A protein surface built mostly from loops and strands, with greasy side chains lying among amides and acids, poses a chemical trade-off: covering nonpolar groups pays, but each polar group stripped of water needs a new partner. The target here was a transcobalamin-like C-terminal domain-containing protein from Cellulomonas sp. KH9, and the design was a helical minibinder of 93 residues. All structures and outcomes came from model predictions, and none was tested by experiment.

Target sequence: MSVHLRSDGDLSALEVLEKSGIDYAVQGEGANAFVTGVAGYAPADDEFWALYVDGVASTVGAGSVSVEVGATIEWRLEAIE

Starting binder: QNFEELSEEELEERLEEYSDDLKENPVEFVKALFVLKKKDRKAAKKLLKKAIRKIKKLKDPKKLVKTFISTLYQQGSGEAKEIEKEVKKELEQ

Predicted structure:
């Protein structure tokens, strides 16, 4: 399952999610935010919401990554192996 | 918070502090742990083991363990898989 969003610029990936109107859940704020739900789905014990920016997995949390205008933000439901 | 600017001793102190309230500070613990691991792999392993032992003493540790593992992966470090292995190893003891 995957959700795609586009940045209007000068926003973090978290802010884009917050502005999207998509049902989301988060623990913590800003740089300490942990996204616990996207599109109304909370991951199972062996799943997590992964963040990708322009097809590349983010190495920082959603509140810490700034995205360029027109960048594609993808929240991808992934398995923990 | 810029953990990269902290000394190893300051990082260890912060990790101890965060481990006492891991339900509220999972992201901060994970971020600080990644930074400490780059500076001193043995110290990072020691602090991780301490945190897991605290989790094991809880009434229902499974939920907090899941949150911790999910946080490791969502924070995107290449270290997540190695740290997860160490967590699972410590839980089996």
């Amino acid at each position: 399952m995957s959700v795609h969003l586009r940045s209007d610029g000068d926003l973090s990936a978290l802010e884009v999610l917050e502005k999207s109107g998509i049902d989301y859940a988060v623990q913590g704020e800003g740089a300490n935010a942990f996204v616990t739900g996207v599109a109304g789905y909370a991951p199972a014990d062996d799943e997590f919401w992964a963040l990708y920016v322009d097809g590349v997995a983010s190495t920082v949390g959603a509140g810490s990554v700034s995205v360029e205008v027109g960048a594609t933000i993808e929240w991808r439901l992934e398995a923990i192996e | 918070q810029n953990f990269e600017e902290l000394s190893e001793e300051e990082l260890e102190e912060r990790l101890e502090e965060y481990s006492d309230d891991l339900k509220e500070n999972p992201v901060e613990f994970v971020k600080a742990l990644f930074v400490l691991k780059k500076k001193d792999r043995k110290a990072a392993k020691k602090l991780l083991k301490k945190a897991i032992r605290k989790i094991k003493k809880l009434k229902d540790p499974k939920k907090l363990v899941k949150t911790f593992i999910s946080t490791l992966y969502q924070q995107g470090s290449g270290e997540a898989k190695e740290i997860e292995k160490e967590v699972k190893k410590e839980l089996e003891q």

Each mutant was compared with the baseline, the best design up to that point. Residues belong to the binder unless labelled as the target's.

The first mutant combined V27I and E28R in helix 2 with S77L in helix 5. The old residues had no assignable contacts, because the model could not place the starting binder reliably. Predicted affinity fell. The mutant had no reliable placement either, which left no structural explanation.

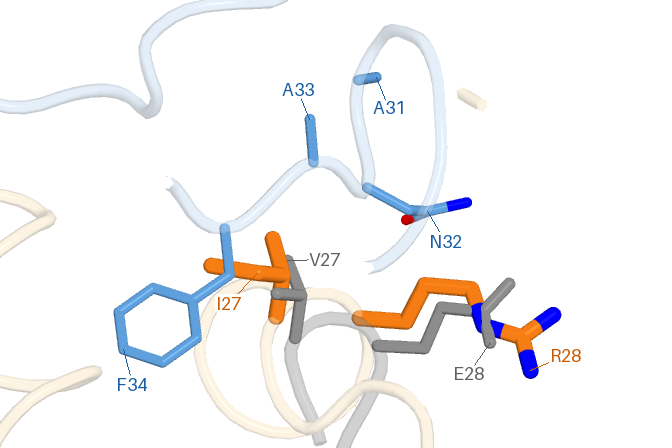
V27I and E28R are shown near target A31, N32, A33 and F34, with old side chains gray, new ones orange and target residues blue. The close-ups each come from a single predicted structure, whose polar contacts are dashed; the text follows the consensus of the predictions, so the two can differ.

Again from the unplaced starting binder, T71I was made in helix 4, with S77P and E84F in helix 5. This mutant was a better predicted binder and became the baseline. A defined complex emerged: I71 lay against target F34, F84 met target I80, and P77 grazed target A57 and S58. Replacing polar side chains with nonpolar ones probably suited the target's hydrophobic patches, though no single edit could be credited.

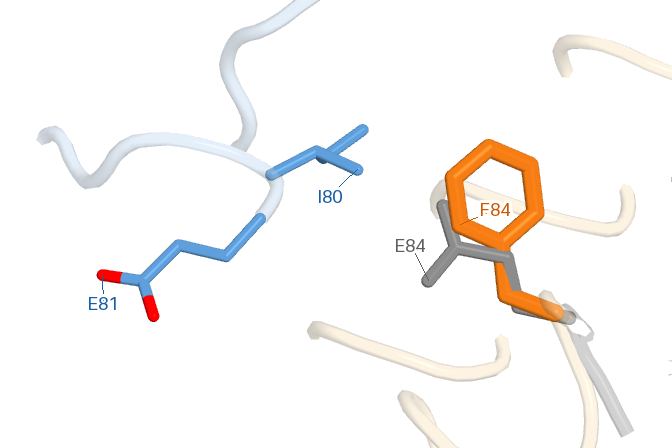
E84F is shown beside target I80 and E81.

K66E and I71K altered two residues of helix 4. K66 had formed a salt bridge with target D45, and I71 had covered target F34. The pair was predicted to be very harmful, and the binder lost its defined position. Glutamate would be expected to repel the aspartate, while lysine would bring a charge to an aromatic surface.

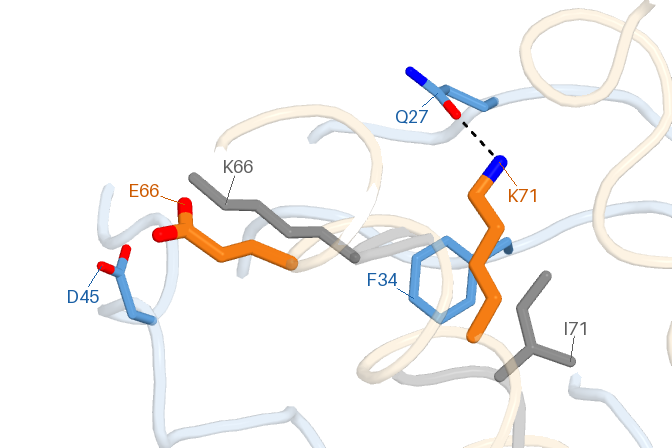
K66E and I71K are shown with target Q27, F34 and D45.

Next came I71E and P77H, replacing the isoleucine on target F34 and the proline at the edge of target A57 and S58. The mutant came out far behind in the prediction, with no dependable complex. A carboxylate is costly to strip of water, so it was probably a poor neighbor for the phenyl ring, although the histidine may have contributed.

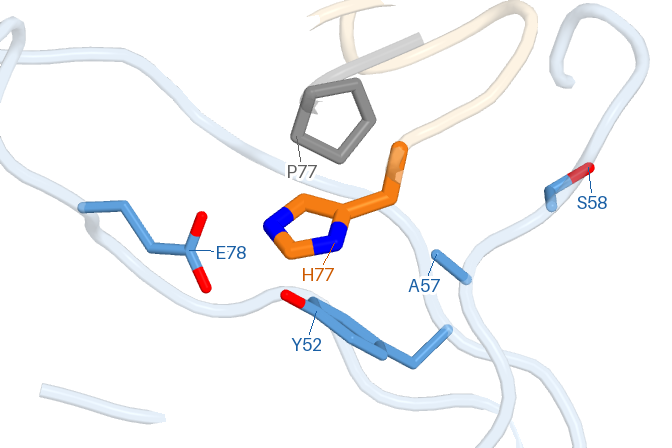
P77H is shown with target Y52, A57, S58 and E78.

Q74I and Q75N changed adjacent glutamines in helix 4. Q74 had rested on target F34 and hydrogen-bonded to the backbone of target V35 and W49, while Q75 lay against target V60 and G61. Predicted affinity dropped steeply, and the model could no longer place the binder. Isoleucine's side chain cannot form hydrogen bonds, and asparagine keeps the amide but shortens its reach, so either edit could have removed an anchor.

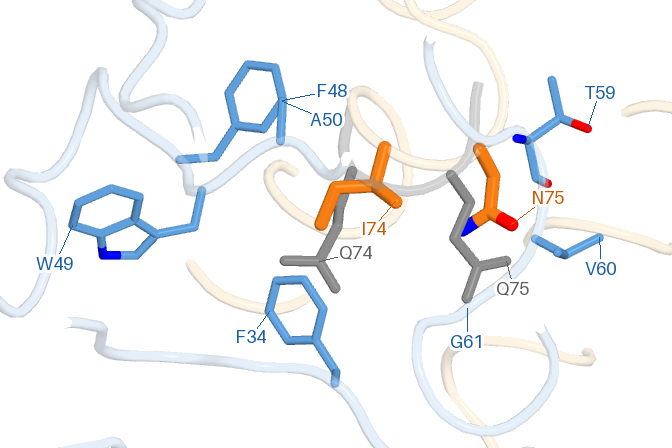
Q74I and Q75N are shown among target F34, W49, V60 and G61.

V27I was then paired with P77E. V27 had leaned on target N32, and P77 had lightly touched target A57 and S58. By the model, this mutant was less likely to bind. Its placement was uncertain, so crowding by the larger isoleucine and the loss of proline's rigidity both remained conjectures.

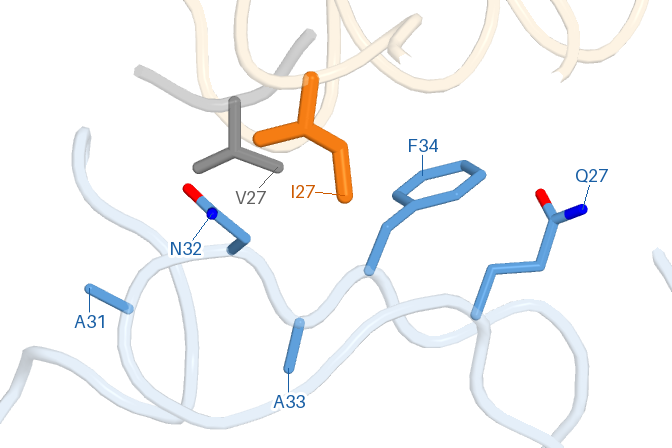
V27I is shown near target Q27, A31, N32, A33 and F34.

I69Y, S70Y and Q75N all fell in helix 4, where the old residues had contacted target I80, target F34, and target V60 and G61, respectively. The result was a much poorer predicted binder with no settled orientation. Neighboring tyrosines may have been too bulky for this face of the helix, but the shortened amide at 75 was an equally possible cause.

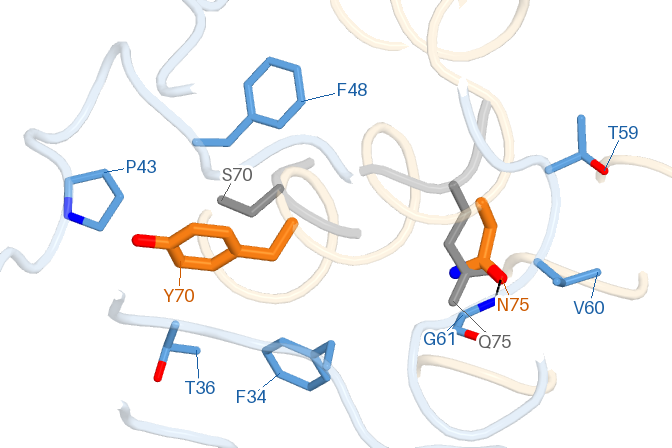
S70Y and Q75N are shown with target F34, F48, V60 and G61.

Another mutant carried N25Y, K66Y and Q74V. N25, in a loop, had brushed target N32; K66 had paired with target D45; and Q74 had touched target F34 while bonding to the backbone of target V35 and W49. Together the edits were predicted to be severely harmful. No clear complex remained, plausibly because tyrosine could not replace the positive charge, nor valine the amide.

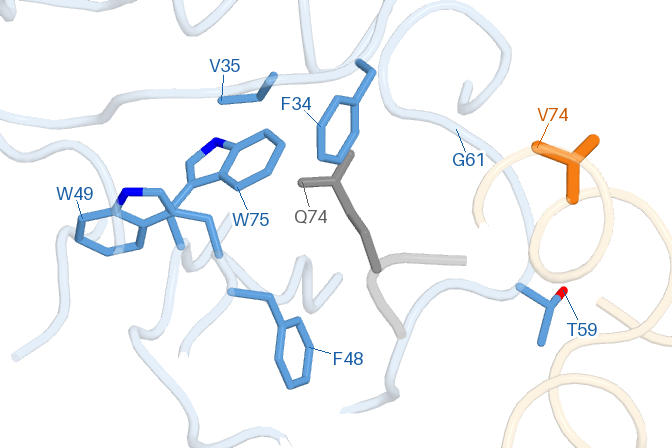
Q74V, laid onto the baseline's pose, is shown with target F34, V35, F48 and W49.

I69L and S70A returned to the residues that sat against target I80 and F34, respectively. Predicted affinity rose sharply, and this mutant became the baseline. L69 only skimmed target I80, while A70 stayed on target F34. In helix 2, E28 gained packing and a hydrogen bond with target N32, and K31 bonded to the backbone of target A31. Both new residues favor helices more than the old ones, and alanine spares the burial of a hydroxyl, so the binder may have seated more comfortably.

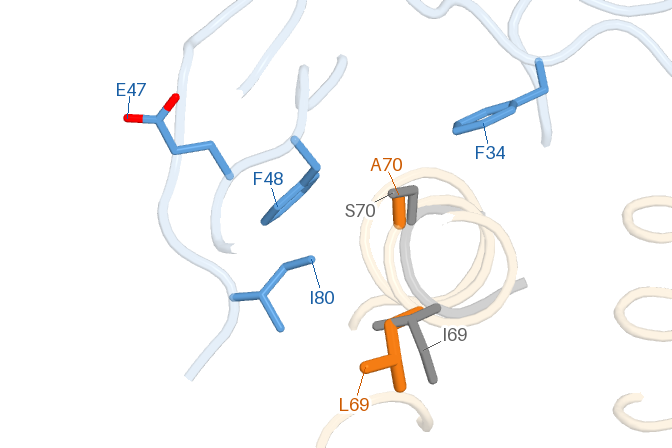
S70A and I69L are shown with target F34, E47, F48 and I80.

A51L in helix 3 and P61A in helix 4 replaced residues with no persistent contact with the target. The mutant came out ahead in the prediction and took over as the baseline. Neither new residue engaged the target, so contacts did not explain the gain; a better-packed or more stable binder fold was one possibility.

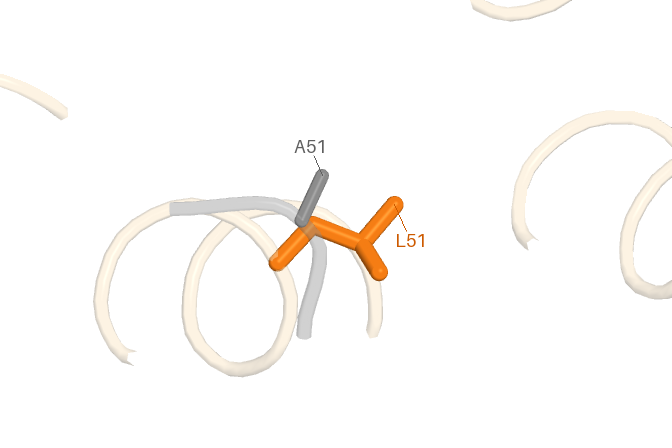
A51L is shown with no target residue close enough to draw.

In helix 2, P26Q and V27A replaced a proline that grazed target Q27 and the valine resting on target N32. The model judged binding far less likely and found no reliable arrangement. Alanine offers less surface to pack, and losing proline may have loosened the start of the helix.

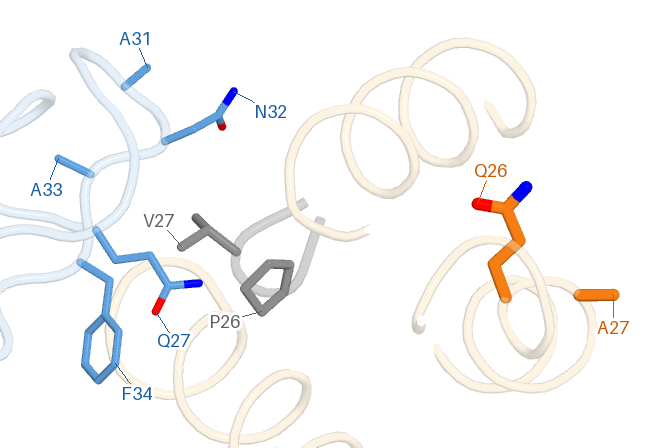
V27A and P26Q, laid onto the baseline's pose, are shown with target Q27, A31, N32 and F34.

Y73I and F84Y changed two aromatic residues. Y73 had lain against target F48 and I80 and hydrogen-bonded to the backbone of target E81, while F84 covered target I80 and E81. Predicted affinity fell heavily, and the complex became undefined. Isoleucine lacks both the ring and the hydroxyl that Y73 had offered, and a hydroxyl added at 84 may have lacked a partner.

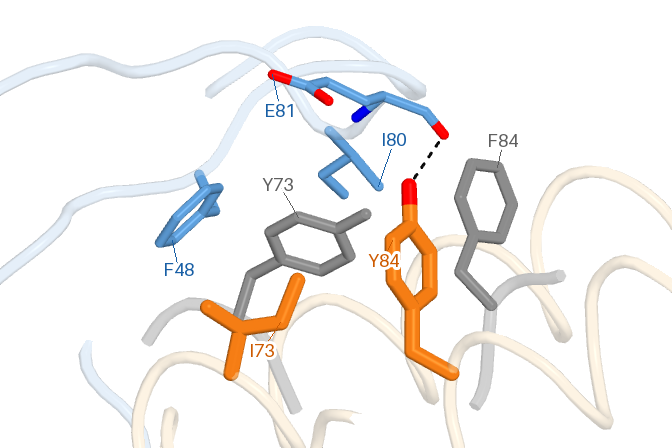
Y73I and F84Y are shown with target F48, I80 and E81.

K31N came with P77S. K31 had hydrogen-bonded to target N32 and the backbone of target A31, and P77 had skirted target A57, S58 and T59. This was a far poorer predicted binder. It shifted on the target: N31 met target V60, and S77 made no lasting contact. Residues 25, 27 and 28 formed new hydrogen bonds to target N32, but E28 lost its earlier one, K66 stopped packing against target D45, and Y73 lost its bond to target E81. Lysine's reach or proline's stiffness may have helped hold the earlier alignment.

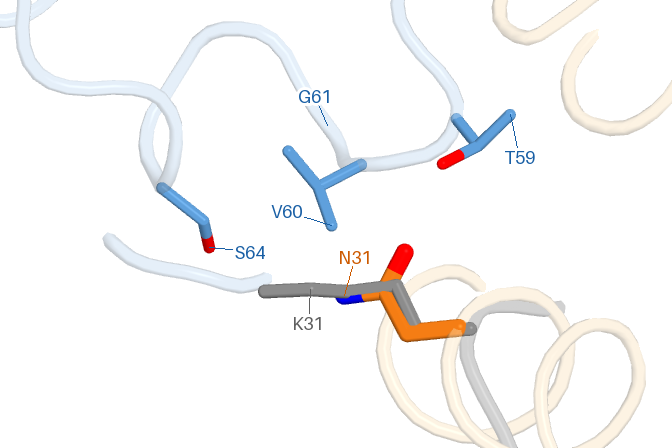
K31N is shown with target T59, V60, G61 and S64, with the old binder laid onto the new pose.

T67S and I71K both changed residues that touched target F34. The mutant finished well behind in the prediction. S67 lost steady contact, while K71 still lay on the ring; elsewhere, the backbone bonds to target A31 and E81 disappeared, as did the packing of E28 on target N32. Touching the ring was apparently insufficient, perhaps because serine and lysine gave it less suitable nonpolar cover.

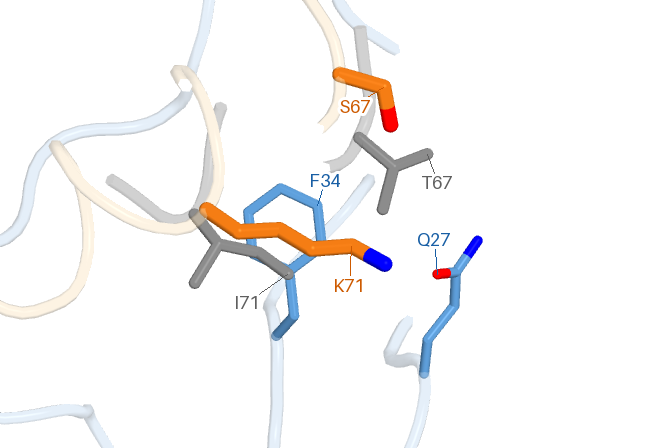
I71K and T67S are shown with target Q27 and F34.

A70V and Q75L followed. A70 had sat on target F34, while Q75 lay against target V60 and G61 and hydrogen-bonded to the backbone of target A33 and V60. The edits were predicted to be strongly harmful. V70 reached target F48 as well as F34, and V27 and L69 gained packing, but L75 kept only its contact with target G61, and K31 lost its bond to target N32. The added hydrophobic contact seemingly could not repay the lost hydrogen bonds.

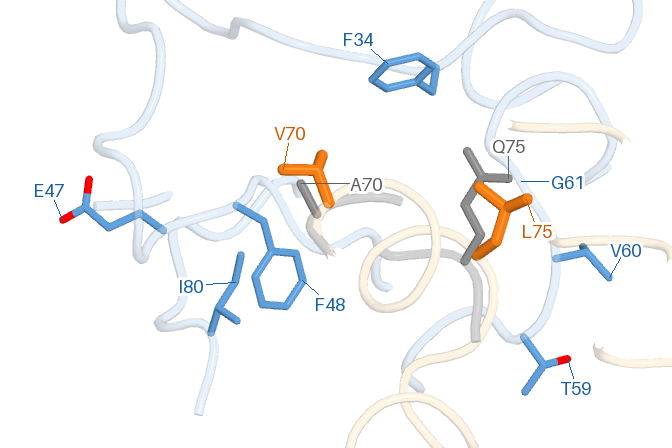
Q75L and A70V are shown with target F34, F48, V60 and G61.

K31R and A70Y replaced the lysine bonded to target A31 and N32 and the alanine on target F34. Predicted affinity declined. Y70 lay against target F34 and F48 and bonded to the backbone of target V35 and W49, the same partners Q74 used in the baseline. The binder shifted much as it had with K31N and P77S, moving R31 onto target V60 and losing the packing of K66 on target D45 and the bond from Y73 to target E81. Either the ring's bulk or the loss of lysine could have displaced it.

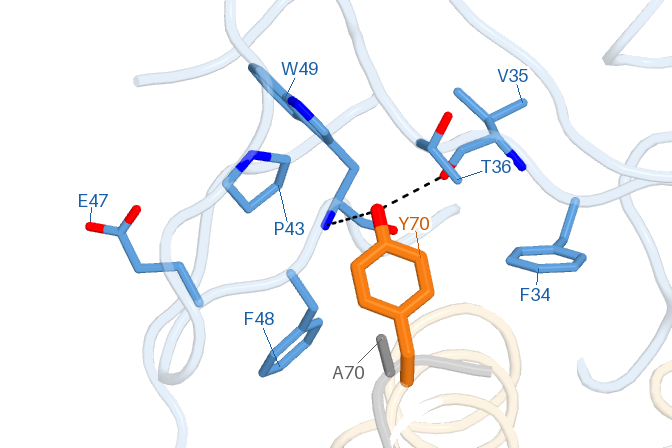
A70Y is shown with target F34, V35, F48 and W49.

P26G and E28N altered the proline bordering target Q27 and the glutamate that packed and hydrogen-bonded with target N32. The mutant was much less likely to bind, by the model, and had no trustworthy placement. Glycine and asparagine are both weak helix formers, so helix 2 may have frayed.

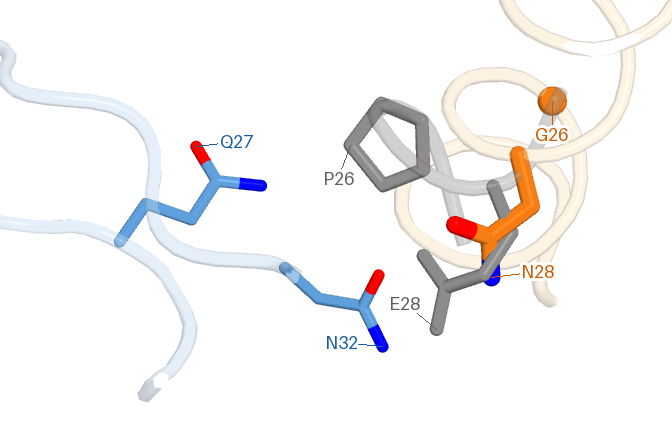
E28N and P26G, laid onto the baseline's pose, are shown with target Q27 and N32.

E28Q was combined with F34L in helix 2 and K85R in helix 5. E28 had packed and hydrogen-bonded with target N32, whereas the binder's F34 and K85 had no regular target partners. The set was predicted to be helpful and became the baseline. Q28 still rested on target N32, without the hydrogen bond, and L34 and R85 made no steady contact. K31 lost its bond to target N32, T67 its packing on target F34, and Q75 its backbone bond to target V60. These losses did not explain the gain, which may have come from removing a negative charge near an acidic target or from changes within the binder.

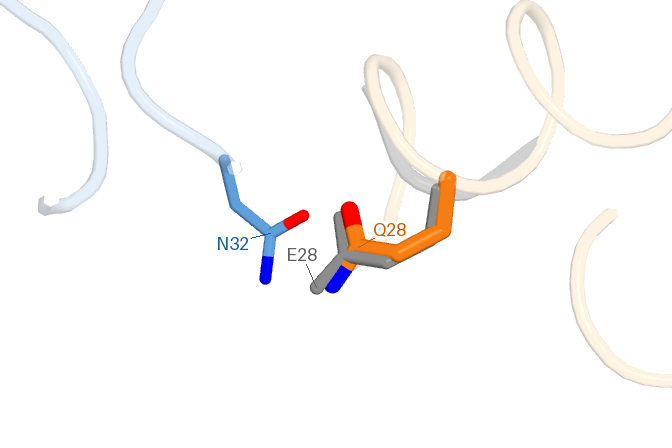
E28Q is shown beside target N32.

That mutant was the best design overall, a far better predicted binder than the start, with a confidently modelled interface. It carried E28Q, F34L, A51L, P61A, I69L, S70A, T71I, S77P, E84F and K85R.

Final binder: QNFEELSEEELEERLEEYSDDLKENPVQFVKALLVLKKKDRKAAKKLLKKLIRKIKKLKDAKKLVKTFLAILYQQGPGEAKEIFREVKKELEQ

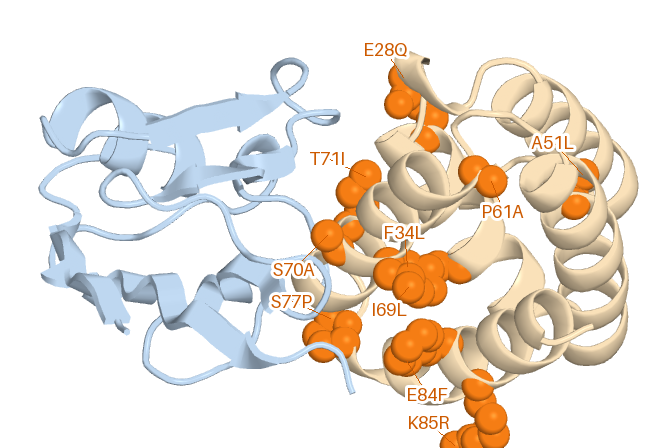
The final complex is shown with the target pale blue, the binder pale orange and the side chains that differ from the start as orange spheres.

Because edits always came in groups, the lessons for single positions are inferences. The predictions favored nonpolar cover for target F34, from a small alanine at 70 and an isoleucine at 71, and aromatic residues at 73 and 84 around target F48, I80 and E81. They also favored polar side chains able to reach the target's backbone: Q74 for target V35 and W49, Q75 for target A33, Y73 for target E81, and K31 for target A31. A positive K66 complemented target D45, V27 and Q28 rested on target N32, and P77 lay against target S58 and T59.

The predictions argued against charge at 71, bulk at 70, shortening the glutamines at 74 and 75 or making them hydrophobic, and giving up K31, K66 or the prolines at 26 and 77. They favored keeping the hydrophobic patches and backbone hydrogen bonds satisfied together over adding contact at the expense of either.